# Reshaping an antibody against a DUF1330 domain-containing protein

The starting design was an antibody Fv bound along a strand of a DUF1330 domain-containing protein. All structures and outcomes here come from computer prediction, and real binding may differ.

Target sequence: MPLTLCVLLWAVDGQVRSLARYEDEVLALVPRHGGRVLSRVRSMPGEDAARPTEVQVIEMPDDAALAAYMGDPDRVALADLRDRSVARTEIVRVEQVVG

Starting antibody: VH: QVQLVQSGAEVKKPGSSVKVSCKASGGTFKYYAVGWVRQAPGQGLEWVGSVFPTFGYKNYARKFQGRVTITADKSSNIAYMELTSLRFEDTAVYYCARDRDDEDPGRINIDSIDFAVWGQGTTVTVSS VL: QSALTQPPSASGSPGQSVTISCTGTYNPNRNMDLVSWYQQHAGKVPKLMIFEVNKRPSGVPDRFSGSKSGNTASLTVSGLQAEDEADYYCSSSLNSSEPQVFGGGTKLTVL

Here is the predicted structure of the unmutated complex.
């Protein structure tokens, strides 16, 4: 059963570029697990720290593929970059609206 | 409202293992972090580890790495903590706990867990 | 030794306000934006009082409030009552591998 995730990311203060690099690397692993990155957007430069730095919509073929992606050794090896770059990640299970 | 009911007290010898269960009723573990927190007699709260069942994403406190396994069965709503190679200092009350409900129950913060629902605790005594 | 440092005790008289501090890691924007506070009465299970620095779960009185400044979070209990006597723990993330760490706890005594 395919699943769609909305991923909201907040950068560590001053680390927008490093968050983008981290996400470049981990999102490249999504196709390995049968997934697709449907959309990836970044907030315009601005003043409101409450807004996410990036929002991504990702599709995975099933729960097992998602778990394999989250535990991928190449993803796990990027933990130090993540810790410098990403202050907060929220994940929402969503459905695509057809139209 | 969700309630967490844990398995009963255990008395174990050093070097053995314990497996504590935690069953959710009136709710689910599927979309929520489930964690284990222990408290030795007269001591503070100590995080043991957590799992996000939907993601299979697990983290263990460094001091327990290699001795603890945390699992959660999404379909049965039972979570488990197994601690091996028991020592006297593992004597504690072990709590299971689940992340809070959000206004949107599918919304998961993987960088923080807010344990809003707690089991009654399981006393594990390690004694010769 | 916890990566979150709390004073071991605090006290106040009924009706007063007491503030309990929780000082964390070097990166205040990562850790201290997601601080939670727990109350534990003797012999009871912990109860979540504050999450995400300053948000209260349903059923927690508004005399419990939270704040942060730099790498220090604070729990303030105003209008202190006898039933507020308990242990209080802060909790936050250390890093990707340890998304949950508790402070050492503060015993609050109501005089």
């Amino acid at each position: 059963m395919p699943l769609t995730l909305c991923v909201l990311l907040w950068a560590v203060d001053g680390q927008v570029r490093s968050l983008a690099r981290y996400e470049d690397e981990v999102l490249a692993l999504v196709p390995r697990h049968g997934g697709r990155v449907l959309s990836r957007v970044r907030s315009m430069p601005g003043e409101d720290a409450a807004r996410p730095t990036e929002v991504q919509v990702i599709e995975m073929p099933d729960d097992a593929a998602l778990a394999a992606y989250m535990g991928d050794p190449d993803r796990v090896a990027l933990a130090d970059l993540r810790d410098r770059s990403v202050a907060r990640t929220e994940i929402v299970r969503v459905e695509q609206v057809v139209g | 409202q969700v309630q967490l009911v844990q398995s009963g007290a255990e008395v174990k010898k050093p070097g053995s293992s314990v497996k504590v269960s935690c069953k959710a009723s009136g709710g689910t573990f599927k979309y929520y972090a489930v964690g284990w927190v222990r408290q030795a007699p007269g001591q503070g709260l100590e995080w043991v580890g957590s799992v996000f069942p939907t993601f299979g994403y697990k983290n263990y406190a460094r001091k327990f790495q290699g001795r603890v396994t945390i699992t959660a069965d999404k379909s049965s709503n039972i979570a488990y903590m197994e601690l091996t190679s028991l020592r006297f200092e593992d004597t504690a009350v072990y709590y299971c706990a689940r992340d809070r409900d959000d206004e949107d129950p599918g919304r998961i913060n993987i960088d923080s867990i807010d344990f809003a629902v707690w089991g009654q605790g399981t006393t594990v005594t390690v004694s010769s | 030794q916890s990566a979150l440092t709390q004073p071991p005790s605090a006290s106040g008289s009924p009706g007063q306000s007491v503030t309990i501090s929780c000082t964390g890691t070097y990166n205040p924007n990562r850790n201290m934006d997601l601080v939670s506070w727990y109350q534990q009465h003797a012999g009871k299970v912990p109860k979540l009082m504050i999450f995400e620095v300053n948000k209260r779960p349903s059923g927690v009185p508004d005399r419990f409030s939270g704040s942060k400044s730099g790498n220090t979070a604070s729990l303030t209990v105003s209008g202190l009552q006898a039933e507020d006597e308990a242990d209080y723990y802060c909790s936050s993330s250390l890093n990707s591998s340890e998304p949950q760490v508790f402070g050492g706890g503060t015993k609050l005594t109501v005089l």

Numbering runs sequentially along each chain. Antibody residues are labelled heavy or light, and unlabelled ones belong to the target.

In CDR-H3, heavy Ile108 and heavy Ile110 formed backbone hydrogen bonds with Ile91 and Thr89. Beside them, heavy Arg107 made a salt bridge with Glu90, and heavy Asp111 made one with Arg82. CDR-H2 rested against Leu66, Met70 and Ile91, while the light chain reached Asp83, Ala87 and Arg88.

## Heavy G106A

With heavy G106A, the antibody was expected to bind less tightly. Glycine at this CDR-H3 position had only grazed Ile91, Val92 and Arg93, whereas alanine packed against Arg93. The contacts do not explain the setback, and the starting design remained the current lead.

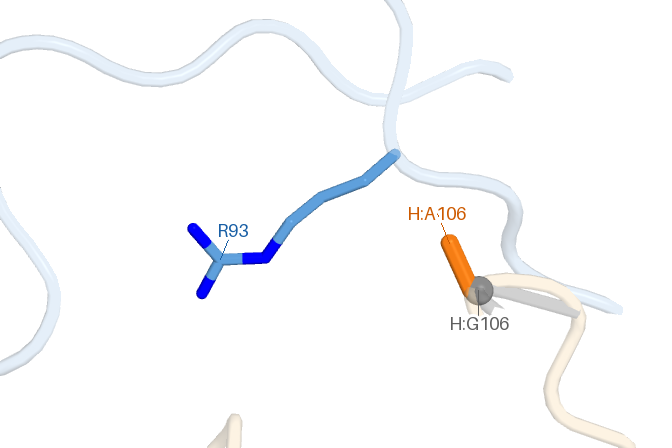
Heavy G106A beside Arg93, with the old side chain gray, the new one orange and the target's residues blue. In every panel, a dashed line is a polar contact in that particular model; the text goes by what most predictions agree on, which may be fewer bonds.

## Light R30P

Light R30P made predicted binding deteriorate. The CDR-L1 arginine had formed a salt bridge with Asp83, packed against Ala87 and hydrogen-bonded to its backbone. Proline, lacking both charge and a hydrogen-bond donor, held no lasting contact. Light Asn31 picked up the bond to Ala87, apparently too little compensation, so arginine stayed.

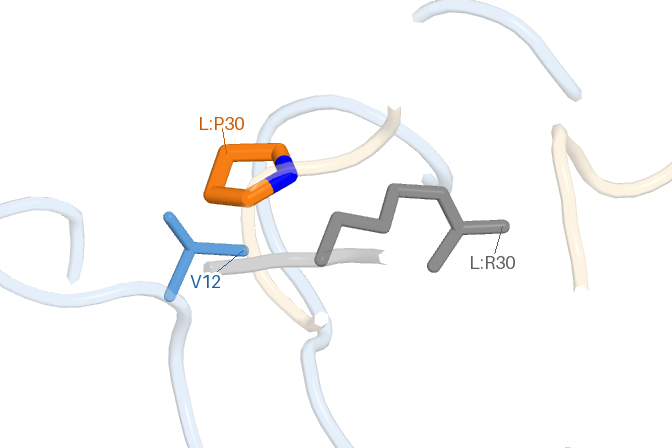
Light R30P near Val12, with the old antibody laid onto the new pose.

## Heavy F55L

Heavy F55L shifted predicted binding favorably, giving a new lead. Phenylalanine in CDR-H2 had touched Leu66 and Ile91, while leucine kept only Ile91. A smaller hydrophobic group may have settled more easily there. Heavy Lys30 also no longer sat close to the similarly charged Arg93, though that happened with heavy G106A too.

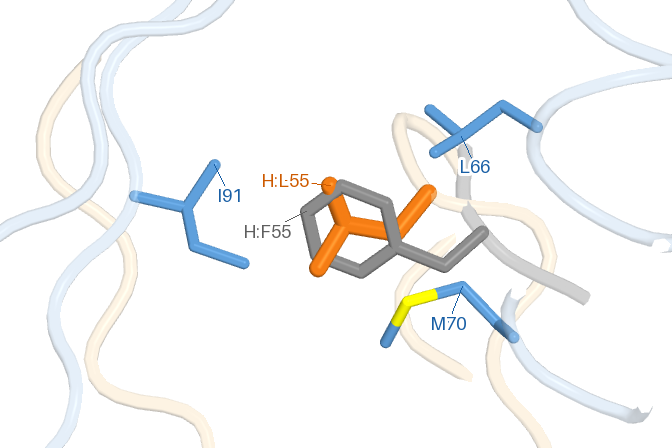
Heavy F55L with Leu66, Met70 and Ile91.

## Heavy R107L and D111E

With heavy R107L and D111E, the design was expected to bind less tightly than the current lead, and neither replacement was kept. Leucine still touched Glu90 but gave up arginine's salt bridge and its packing against Val92. Glutamate preserved the bonds to Arg82 and the Thr89 backbone while adding contacts with Arg88 and Thr89. The lost charge pair was a plausible cost, but either replacement could have been responsible.

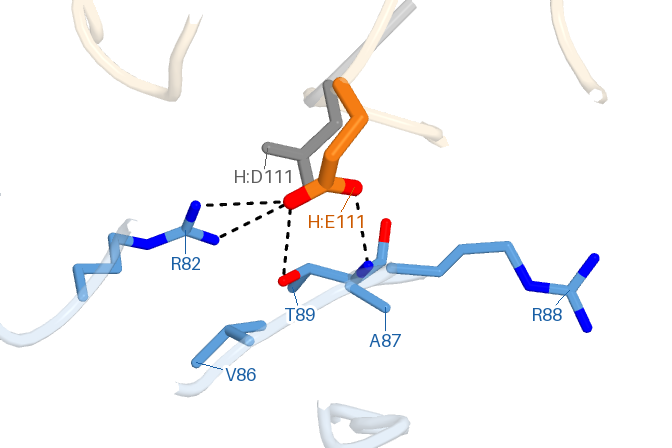
Heavy D111E with Arg82, Arg88 and Thr89.

## Heavy G106Y and light N29G

Together, heavy G106Y and light N29G improved predicted binding, and both entered the current lead. Where glycine had hardly touched the target, tyrosine packed against Arg93 and formed a backbone hydrogen bond with it, extending the pairing along the strand.

In CDR-L1, asparagine had leaned on Asp83 and Arg84, whereas glycine just brushed Asp13. Light Asn95 and light Ser97 now engaged Asp83, perhaps using the freed space. The gain could not be assigned to either replacement alone.

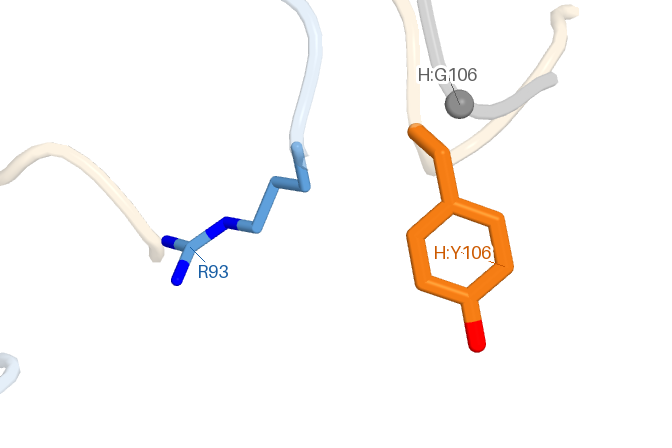
Heavy G106Y beside Arg93.

## Heavy D111E

Placed alone in the current lead, heavy D111E shifted predicted binding sharply for the worse and was dropped. Glutamate kept aspartate's contacts with Arg82, Arg88 and the Thr89 backbone, and added packing and another hydrogen bond with Thr89. However, light Ser96 lost its backbone hydrogen bond to Asp83. The extra methylene may have strained a closely spaced site.

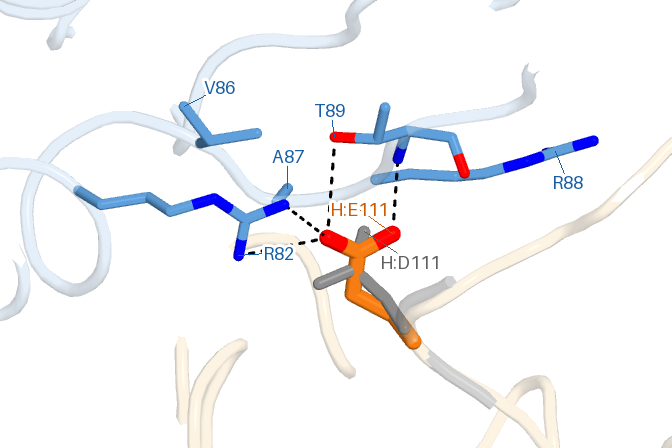
Heavy D111E among Arg82, Ala87, Arg88 and Thr89.

## Light N95S

With light N95S, the antibody was expected to bind about as tightly as before. Both asparagine and serine packed against Asp83 from CDR-L3, suggesting that the amide was dispensable. The current lead kept asparagine.

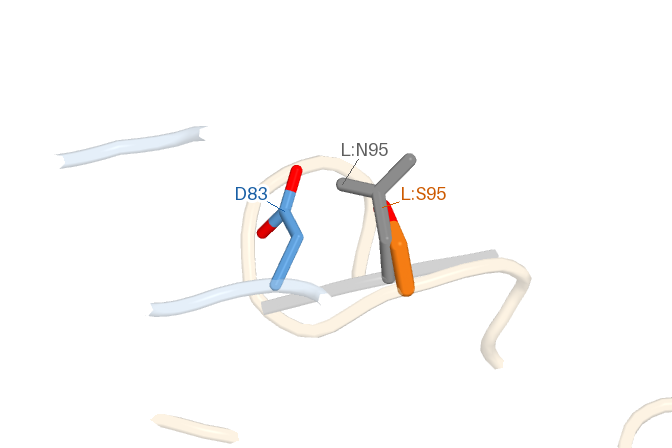
Light N95S beside Asp83.

## Heavy P53V

Heavy P53V improved predicted binding and was carried forward. Neither proline nor valine made a steady contact from this CDR-H2 position. Nearby, though, heavy Thr54 now packed against Asp63 and heavy Leu55 reached Leu66, while light Pro28 met Asp13. Removing proline's backbone constraint may have let the loop seat better.

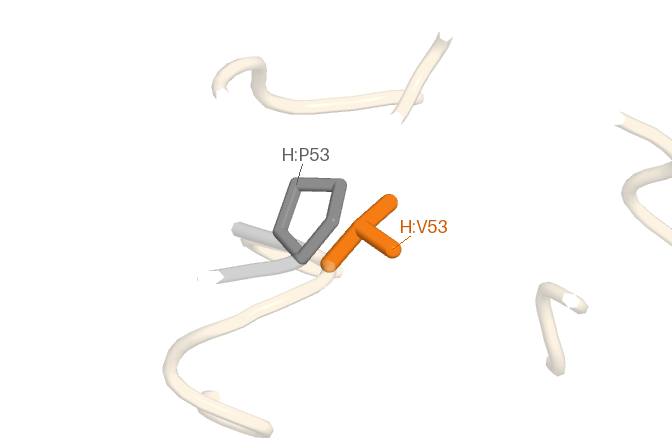
Heavy P53V, with no target residue close enough to draw.

## Light P28R and G29D

Light P28R and G29D left predicted binding about where it was, and the current lead stood. Arginine traded proline's contact with Asp13 for packing and a hydrogen bond at Ala87. Aspartate lost glycine's backbone hydrogen bond to Asp13 and pressed against that residue, bringing two negative charges together. Gains and losses may have cancelled.

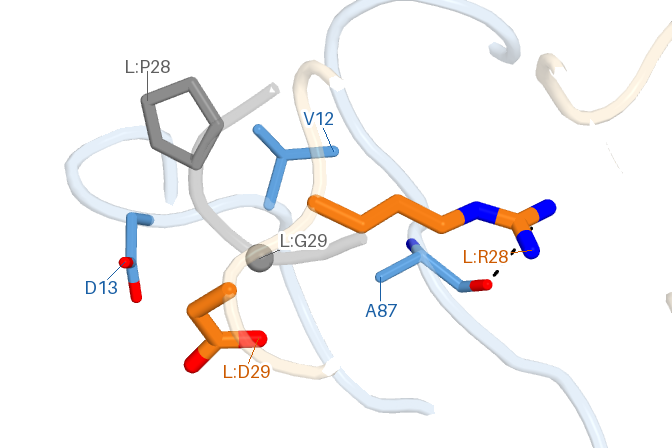
Light P28R and G29D with Val12, Asp13 and Ala87.

## Heavy L55M and light S96D

With heavy L55M and light S96D, the design was expected to bind less tightly, so neither was retained. Methionine added Met70 to leucine's contacts with Leu66 and Ile91. In CDR-L3, serine had hydrogen-bonded to Arg82, Asp83 and Val86, and aspartate exchanged that network for a like charge near Asp83. This looked the likelier cause, although the replacements were not tested separately.

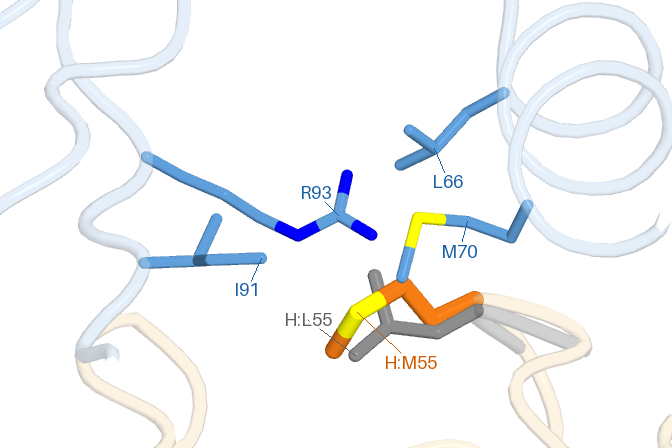
Heavy L55M with Leu66, Met70, Ile91 and Arg93.

## Heavy Y57F

Predicted binding deteriorated with heavy Y57F, and tyrosine stayed. Both rings packed against Met70 from CDR-H2. Elsewhere, light Ser96 traded a hydrogen bond to Val86 for one to Asp83, and heavy Lys74 gained a salt bridge with Asp63. These shifts did not clearly explain why the hydroxyl mattered.

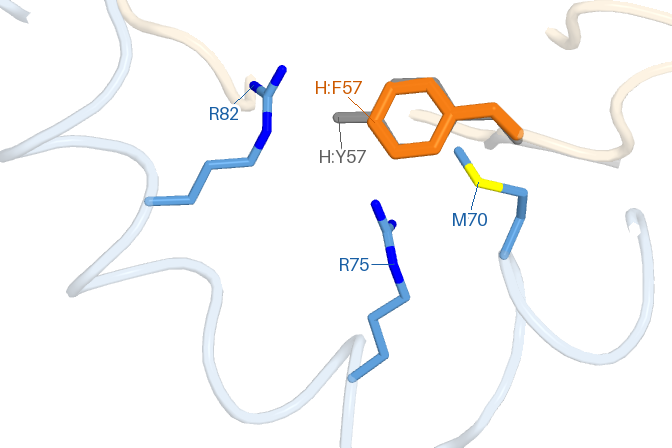
Heavy Y57F with Met70, Arg75 and Arg82.

## Heavy L55V

Heavy L55V left predicted binding roughly unchanged, so the current lead kept leucine. Valine touched Met70 instead of Leu66 and Ile91, and heavy Lys74 paired with Asp63. This hydrophobic patch seemed to accept more than one arrangement of a compact aliphatic side chain.

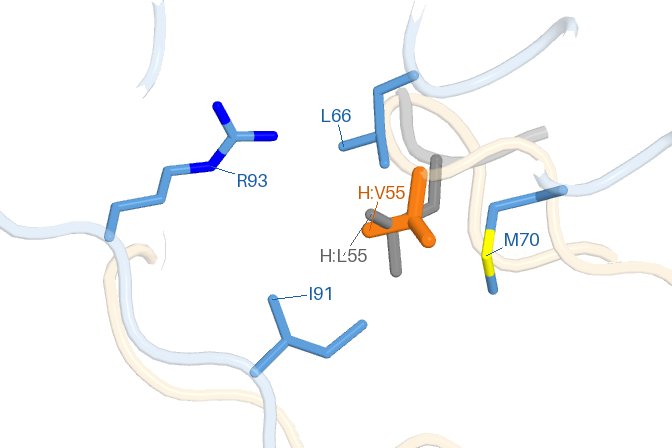
Heavy L55V with Leu66, Met70, Ile91 and Arg93.

## Heavy Y106D and light N95T

With heavy Y106D and light N95T, weaker binding was expected, and both were discarded. Aspartate kept the backbone hydrogen bond to Arg93 but lost tyrosine's packing, and formed no salt bridge despite its opposite charge. Threonine touched Asp83 as asparagine had, though light Ser96 lost its bond to Val86. Losing the ring may have mattered, but the two effects could not be separated.

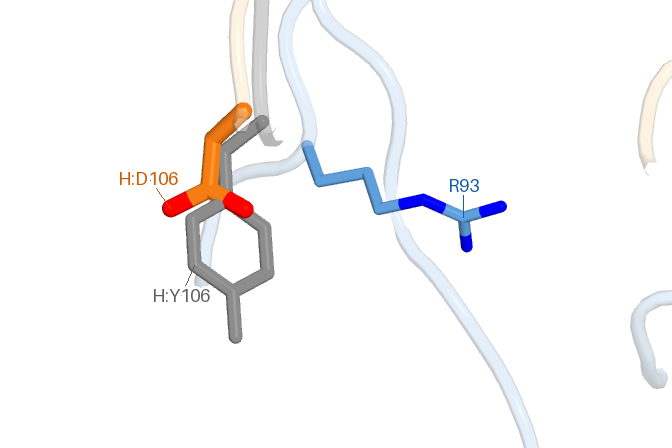
Heavy Y106D beside Arg93.

## Heavy T54S

Predicted binding held about steady with heavy T54S, leaving the current lead in place. Serine gave up threonine's packing against Asp63 for a backbone hydrogen bond to Arg93, while heavy Leu55 slipped off Leu66. The exchange appeared roughly even.

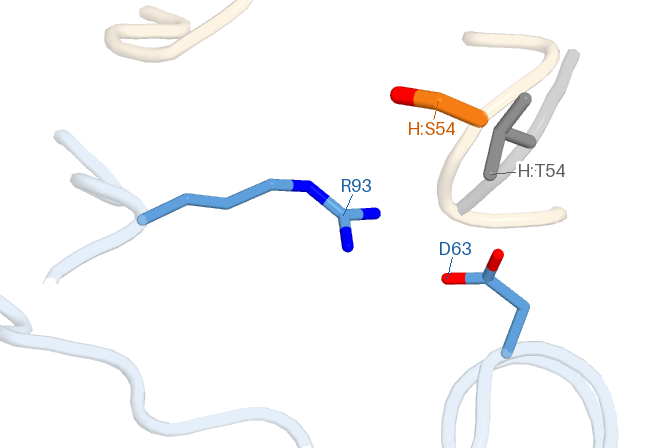
Heavy T54S with Asp63 and Arg93.

## Light G29F

Light G29F shifted predicted binding unfavorably and was not kept. Glycine had made a backbone hydrogen bond to Asp13, whereas phenylalanine found no stable partner. Light Pro28 also lost touch with Asp13, suggesting that the bulky ring displaced the loop.

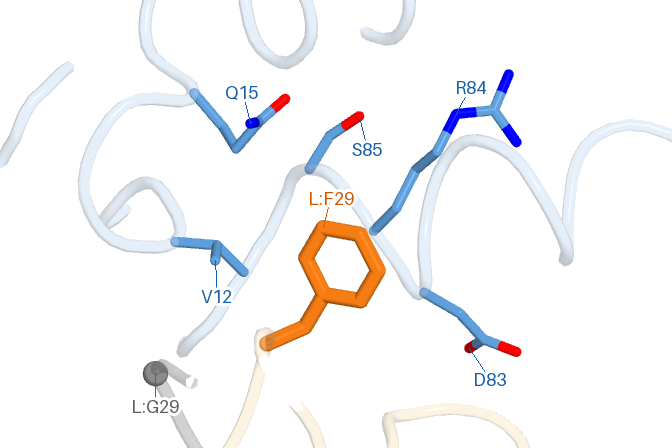
Light G29F near Val12, Gln15, Asp83, Arg84 and Ser85, with the old antibody laid onto the new pose.

## The final design and the target's preferences

The best design combined heavy P53V, F55L and G106Y with light N29G. It was predicted to bind far better than the start, with a confidently modelled interface.

Final antibody: VH: QVQLVQSGAEVKKPGSSVKVSCKASGGTFKYYAVGWVRQAPGQGLEWVGSVFVTLGYKNYARKFQGRVTITADKSSNIAYMELTSLRFEDTAVYYCARDRDDEDPYRINIDSIDFAVWGQGTTVTVSS VL: QSALTQPPSASGSPGQSVTISCTGTYNPGRNMDLVSWYQQHAGKVPKLMIFEVNKRPSGVPDRFSGSKSGNTASLTVSGLQAEDEADYYCSSSLNSSEPQVFGGGTKLTVL

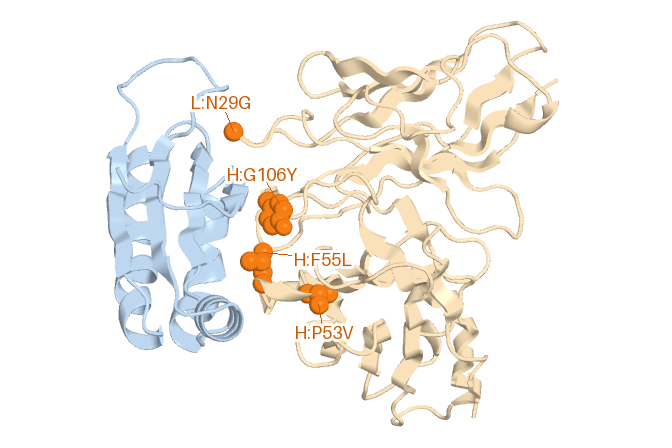
The final complex, with the target pale blue, the antibody pale orange and the changed side chains as orange spheres.

The predictions favored CDR-H3 pairing with the target's strand, through the backbones of heavy Ile110, Ile108 and Tyr106 opposite Thr89, Ile91 and Arg93. The best design laid an aromatic ring against Arg93, set heavy Arg107 against Glu90 and met Arg82 with the short acid of heavy Asp111.

At the Leu66, Met70 and Ile91 patch, they favored leucine or valine at heavy 55 and tyrosine at heavy 57, supported by valine rather than proline at heavy 53. Around Asp83, they favored small, neutral polar residues at light 95 to 97, with light Arg30 bonding to the backbone at Val86 and Ala87.

The predictions argued against glutamate at heavy 111, alanine at heavy 106, phenylalanine at heavy 57 or light 29, and proline at light 30. Less certainly, they also discouraged an acid at light 96, facing Asp83.